Minibinder variants against 2,3,4,5-tetrahydropyridine-2,6-dicarboxylate N-acetyltransferase

The site on 2,3,4,5-tetrahydropyridine-2,6-dicarboxylate N-acetyltransferase posed a mixed chemical problem: leucines and alanines offered nonpolar surface, while the arginines and glutamates among them presented both signs of charge. All structures and binding effects described here were computed, not measured.

Target sequence: MVLLSFAGRTPEVHETAWIAENASLIGKVRVHPDASVWFGAVLRGDIDEIELGAGSNLQDNVVVHTEQGSPAIVGSGVSVGHGAVVHGCTIEDGCLIGMNATVLTGAVVGRDSLVAAGSVVLEGAVIPPRSLVAGVPGKVRRELTDEEIAALHGNASRYVTRAAVYRAEG

Starting binder: MRFRDLSREEREELIDLQAEAEMLFLRLEEAIYDNGDPEAARRYAELFVAFLHMTPEESRAMIARLRQ

Backbone model:
Amino acid sequence: MVLLSFAGRTPEVHETAWIAENASLIGKVRVHPDASVWFGAVLRGDIDEIELGAGSNLQDNVVVHTEQGSPAIVGSGVSVGHGAVVHGCTIEDGCLIGMNATVLTGAVVGRDSLVAAGSVVLEGAVIPPRSLVAGVPGKVRRELTDEEIAALHGNASRYVTRAAVYRAEG
Amino acid sequence: MRFRDLSREEREELIDLQAEAEMLFLRLEEAIYDNGDPEAARRYAELFVAFLHMTPEESRAMIARLRQ
Repeated sequence: MVLLSFAGRTPEVHETAWIAENASLIGKVRVHPDASVWFGAVLRGDIDEIELGAGSNLQDNVVVHTEQGSPAIVGSGVSVGHGAVVHGCTIEDGCLIGMNATVLTGAVVGRDSLVAAGSVVLEGAVIPPRSLVAGVPGKVRRELTDEEIAALHGNASRYVTRAAVYRAEG
Repeated sequence: MRFRDLSREEREELIDLQAEAEMLFLRLEEAIYDNGDPEAARRYAELFVAFLHMTPEESRAMIARLRQ
């Protein structure tokens, strides 16, 4: 893993978290317990802060950046799919951000929501909890059921288990 | 015919179709990997395959039912 200090701030990574050896963390970044950052991901906290909540995963080639006054806050039990972009926004607990989706500055994705693969959540958009969001621009298509939300949580839990295997091997 | 050649209404239907297919696939993964439930897994897999073979009218009816 590449950990770089910037402007006197150094990434803080919990001892039970797992960071892939080619992931890059820069500046004001905090990674909470059992969270994982996968191959080629970049978390650049050189403008505002980045938080990755407990048990959350940033999959391969995920990019996280920020703008002044707009930190990137990823809650607990969140999955962020391969190649997604998280930019200065809040993703609340239990969400799944599909592969190649983009969540833009100032957006809030409410808890237990699914942002479908390839969707773009526009700047400042406020997505209610339990939403299925899809399209460009991303729009709420319907509410998720309890069973569907359990499936999102299951995905995050599988990543916690998988990361623990990687951490033990390395 | 390309996606850009569709009406706005037709594009919205395809976006919904894609999103519903993704949700079904997540339910299948849960049945397999979290629950170890081969009956549920088979049901979701069969539904997924049926969804892919539906006519536009059948797909719209299924999506409407899923939307409550």

The 68-residue minibinder laid its first helix along the site. Every change below was made in the binder, and residues numbered above 68 belong to the target. Each mutant was built on the current lead, initially the starting binder, and compared with it.

For the mutant combining Glu12 to Tyr, Glu20 to Asp and Leu26 to His, predicted binding strength shrank sharply. No reliable bound arrangement emerged. Glu12 and Glu20 had formed salt bridges with target Arg141 and Arg142, and Leu26 had rested against target Leu96 and Leu114. Removing one charge, shortening another side chain and putting a polar ring among leucines could each have hurt.

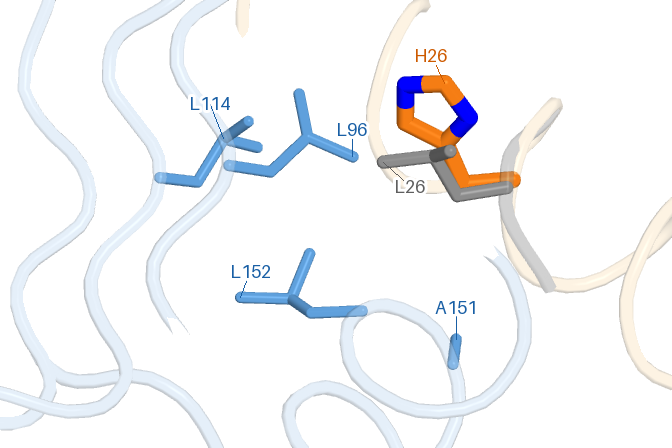
Leu26 to His, overlaid on the earlier pose near target Leu96 and Leu114, with the old side chain gray, the new one orange and target residues blue. Here and below, any dashes link polar atoms that lie close in one sampled model; the discussion ignores those that don't recur across predictions.

Changing Met23 to Ile, Arg27 to Phe and Asp34 to Gln had no clear effect on predicted binding. Ile23 kept the contact with target Glu148 and added Leu114 and Leu132, while Phe27 added Ala151 to its neighbors Glu147 and Glu148. Neutral Gln34, however, only grazed Arg158, formerly a salt-bridge partner, and binder Leu26 and Glu30 lost touch with Leu114 and Ala151, respectively. Gains and losses may have canceled.

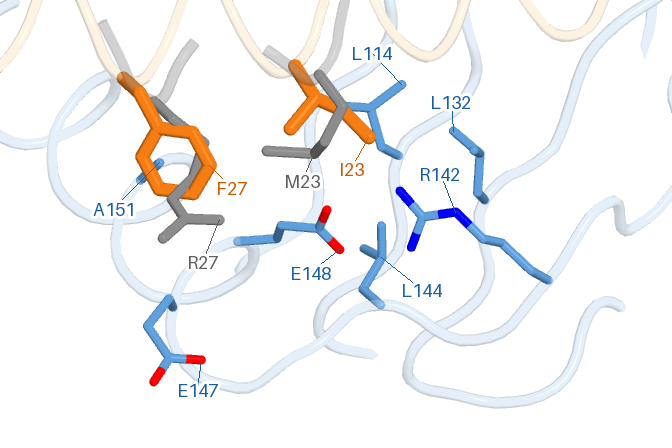
Met23 to Ile and Arg27 to Phe, with target Leu114, Leu132, Glu147, Glu148 and Ala151.

The mutant with Glu20 to Thr, Glu22 to Asp and Asp34 to Met looked, honestly, like a large step backward in the prediction. It could not be placed dependably on the target. The acids that had paired with target Arg142 and Arg158 were gone, and Asp22 may have been too short for the hydrogen bond Glu22 made to the Ala117 backbone.

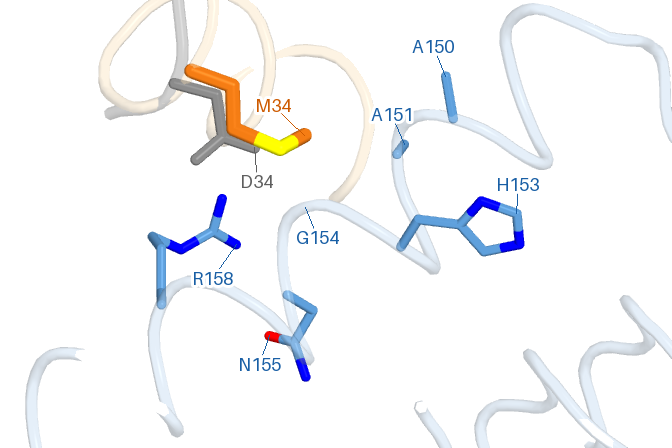
Asp34 to Met, overlaid on the earlier pose near target Gly154, Asn155 and Arg158.

With Met23 to Ile alone, modelled binding strength persisted. The branched side chain again reached target Leu114 and Leu132 as well as Glu148, and binder Leu26 again lost Leu114. This looked like an even trade of nonpolar contact, and Met23 stayed.

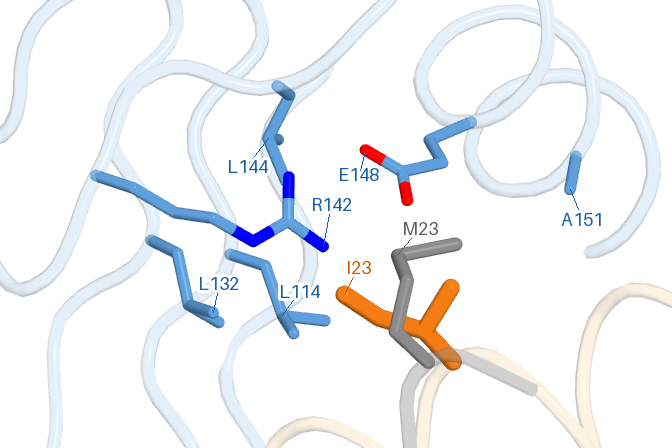
Met23 to Ile, with target Leu114, Leu132 and Glu148.

Glu12 to Met, Ile15 to Val and Met23 to Arg together greatly weakened predicted binding. The complex was too uncertain to read. Met12 could not replace the salt bridge to target Arg141, Val15 offered less bulk to Ala134 and Gly135, and Arg23 brought charge near target leucines. Their separate effects were unresolved.

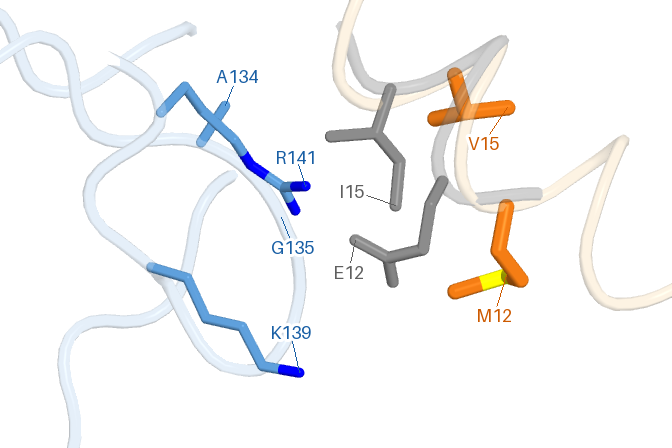
Ile15 to Val and Glu12 to Met, overlaid on the earlier pose near target Ala134, Gly135 and Arg141.

The mutant carrying Glu30 to Gln, Ala31 to Lys and Arg43 to Lys looked like a computed improvement. Glu30 had simply leaned on target Ala151, whereas Gln30, whose amide can donate hydrogen bonds, also bonded to the backbone of Ala150 and Ala151. Lys31 formed a salt bridge with Glu147, where alanine had made no lasting contact. Position 43, in the second helix, stayed off the interface.

Elsewhere, binder Arg27 and Arg67 gained salt bridges to target Glu147 and Glu148, although Arg67 sat near the like charge of Arg142 and binder Glu29 lost its bridge to Arg158. A better match to the target's acidic patch plausibly helped. All three changes entered the current lead.

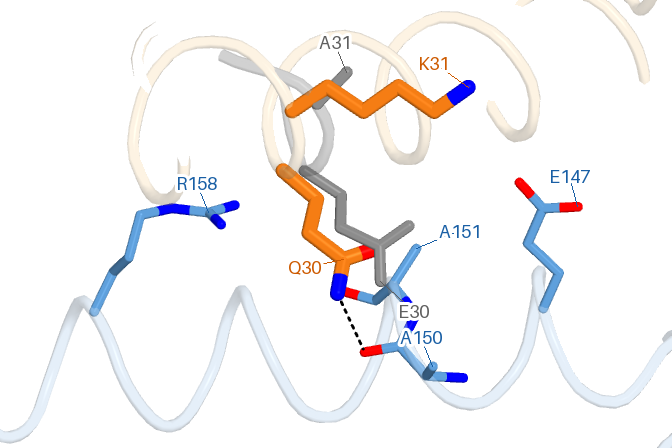
Glu30 to Gln and Ala31 to Lys, with target Glu147, Ala150 and Ala151.

For the Leu26 to Ala mutant, expected binding strength fell steeply. No credible pose remained. A methyl group presumably could not fill the space leucine had occupied against target Leu96 and Leu114, and because the change came alone, it marked Leu26 as a likely anchor.

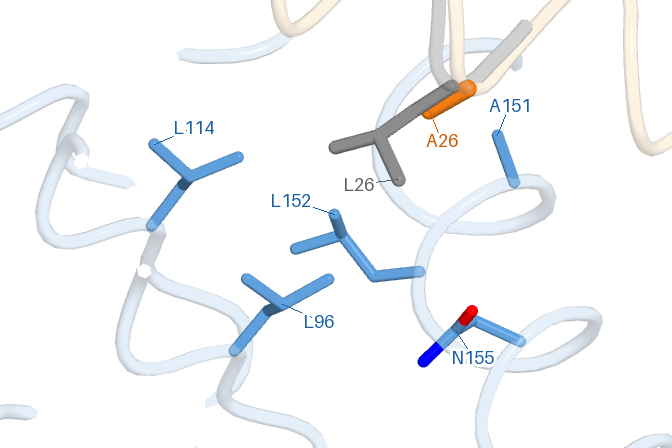
Leu26 to Ala, with target Leu96 and Leu114.

Arg27 to Val improved predicted binding. Arginine had formed a salt bridge with target Glu147, whereas valine lay against both Glu147 and Glu148. With binder Lys31 already pairing with Glu147, a second long, flexible cation may have been unnecessary, though the contacts did not fully explain the gain. Val27 joined the current lead.

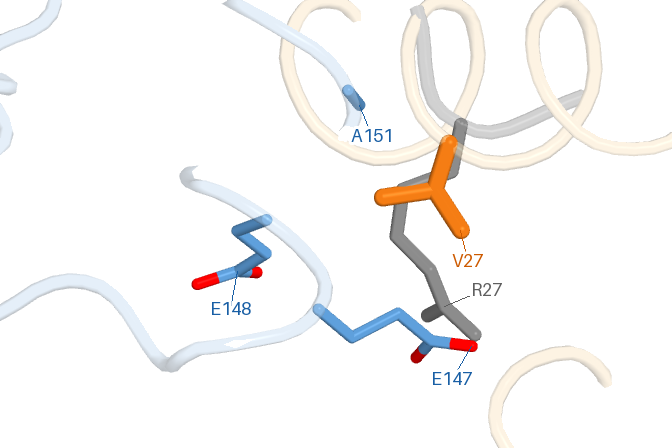
Arg27 to Val, with target Glu147, Glu148 and Ala151.

Honestly, the mutant with Glu12 to Lys, Ala19 to Asp and Glu22 to Pro looked like a major setback for modelled binding. Its position on the target was unresolved. Lys12 reversed the charge facing target Arg141, and Asp19 put an acid where alanine had touched Leu132. Pro22 could not preserve the hydrogen bond to Ala117 and risked bending the helix.

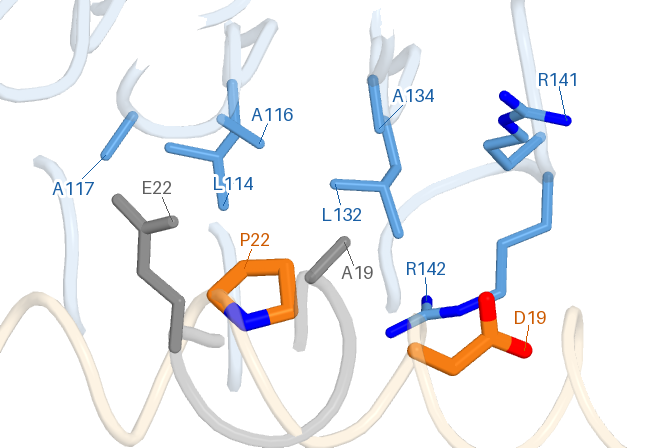
Glu22 to Pro and Ala19 to Asp, with target Ala116, Ala117 and Leu132.

With Gln18 to Arg and Asn35 to Glu in the first helix, and Ser59 to Leu in the third, computed binding strength grew. None of these positions held a persistent target contact before or after, so the interface offered no explanation. All three were carried into the current lead.

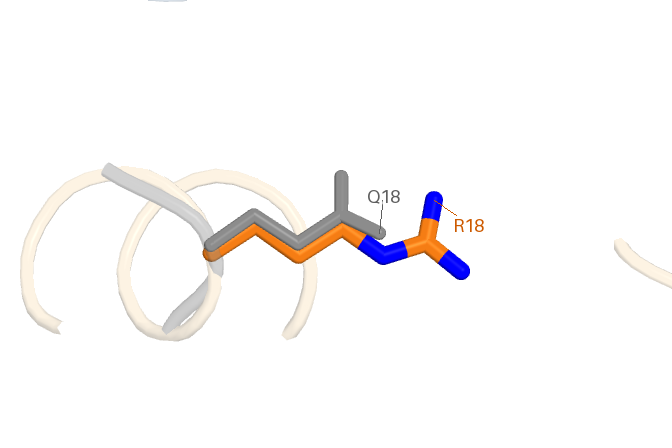
Gln18 to Arg, with no target residue near enough to draw.

Asp16 to Glu, Glu22 to Asn and Leu26 to Asn severely weakened predicted binding. No trustworthy complex formed. Glu16 retained the charge that had paired with target Arg141, but Asn22 shortened the reach toward the Ala117 backbone, and Asn26 set a polar amide against Leu96 and Leu114. Given the alanine result, losing Leu26 might have sufficed.

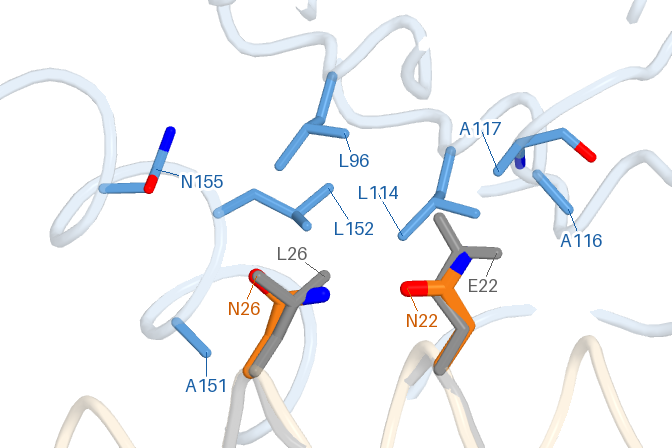
Leu26 to Asn and Glu22 to Asn, overlaid on the earlier pose near target Leu96, Leu114 and Ala117.

The mutant with Val27 to Met, Glu29 to Met and Asp34 to Glu looked like a step backward in the calculation. Met27 still touched target Glu147 and Glu148, and position 29 still only brushed Arg158. Glu34 lost the Arg158 salt bridge despite keeping its charge, and binder Arg67 lost its bridge to Glu148. These losses may have contributed, though the earlier Gln34 mutant had given up the Arg158 bridge without a net penalty.

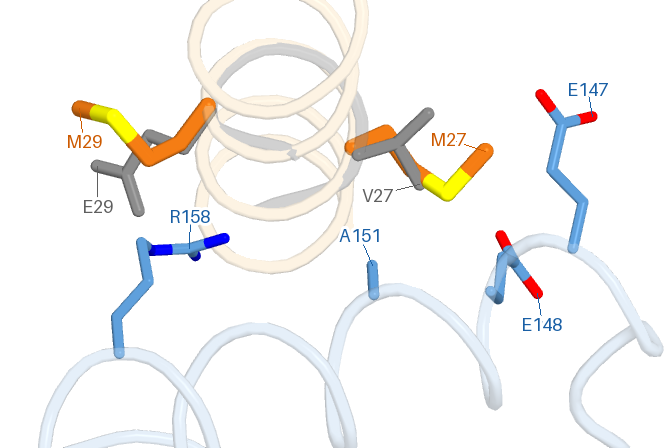
Val27 to Met and Glu29 to Met, with target Glu147, Glu148 and Arg158.

For Ile15 to Val alone, predicted binding strength held about level. Valine kept target Ala134 but no longer reached Gly135 or Arg141, suggesting those contacts mattered little. The earlier decline involving Val15 therefore probably owed more to Met12 or Arg23. Ile15 stayed.

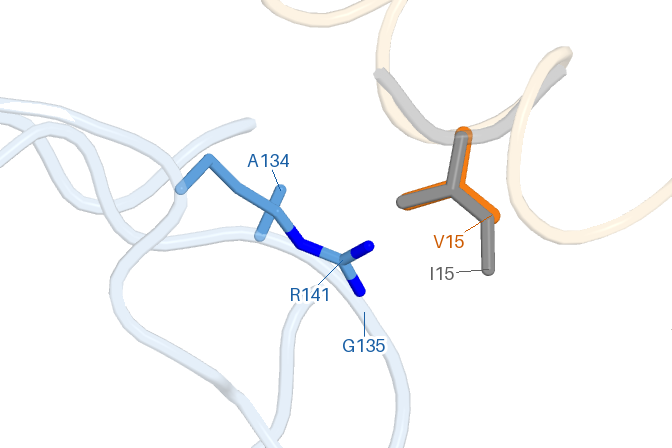
Ile15 to Val, with target Ala134, Gly135 and Arg141.

Glu12 to Asn, Ile15 to Met and Met23 to Asn markedly weakened modelled binding. The binder found no convincing placement. Asn12 removed the charge facing target Arg141, Met15 reshaped the side chain beside Ala134, and Asn23 was short and polar where methionine had met Leu114 and Glu148. No single change could be blamed.

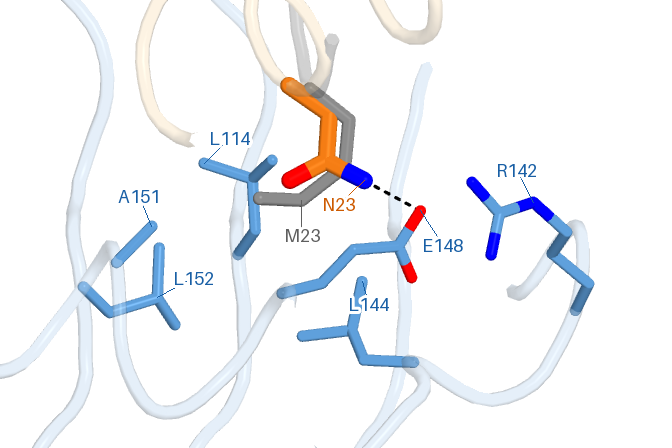
Met23 to Asn, overlaid on the earlier pose near target Leu114, Leu144 and Glu148.

The Thr55 to Gly mutant honestly looked like an improvement in predicted binding. Neither residue at this binder loop position engaged the target. Glycine may have eased the turn into the third helix, but the contacts gave no evidence of that. Gly55 entered the current lead.

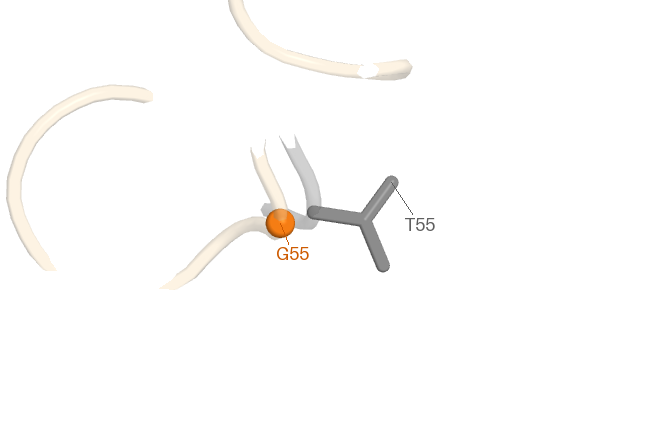
Thr55 to Gly, with no target residue within drawing range.

With Phe25 to Met, computed binding strength was essentially unchanged. Neither side chain at this first-helix position made lasting contact with the target. Binder Met23 gained target Leu144, while Ile15 lost Gly135 and Glu22 lost its packing against Ala117, apparently minor shifts. Phe25 stayed.

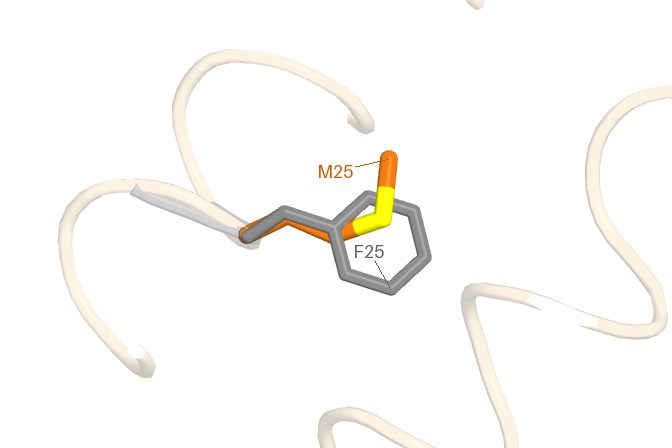
Phe25 to Met, with no target residue close enough to show.

The best design overall carried Gln18 to Arg, Arg27 to Val, Glu30 to Gln, Ala31 to Lys, Asn35 to Glu, Arg43 to Lys, Thr55 to Gly and Ser59 to Leu. It was predicted to bind far better than the starting binder, with a confidently modelled interface.

Final binder: MRFRDLSREEREELIDLRAEAEMLFLVLEQKIYDEGDPEAARKYAELFVAFLHMGPEELRAMIARLRQ

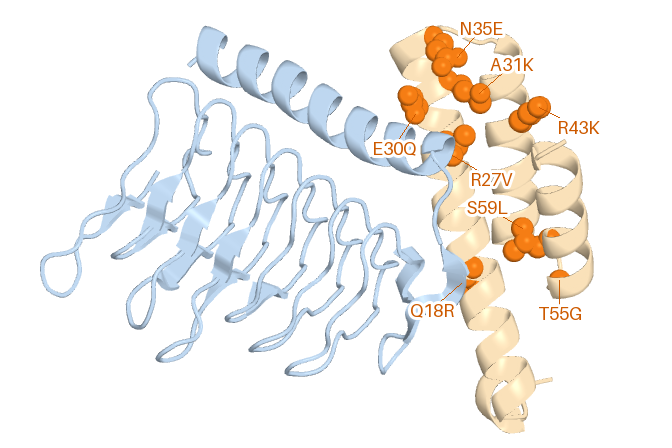
The final complex, with the target pale blue, the binder pale orange and side chains differing from the start as orange spheres.

The predictions favored a first helix with a nonpolar center. Binder Leu26 against target Leu96 and Leu114 had the clearest support, accompanied by a small Ala19 at Leu132, Met or Ile at position 23, and Ile or Val at position 15 beside Ala134. Around that center, the favored design placed Glu12 and Asp16 at target Arg141, Glu20 at Arg142, Glu22 at the Ala117 backbone, and Tyr33 and Asp34 at Arg158, although these acids were only ever changed in combination and Tyr33 was never varied. Near target Glu147, Glu148 and Ala151, it used a compact Val27, a neutral Gln30 and positive charges from Lys31 and Arg67.

The predictions argued most directly against shrinking Leu26. With less certainty, they also disfavored polar residues at binder positions 19, 23 and 26, removing or reversing the charge of Glu12, and shortening Glu20 or Glu22.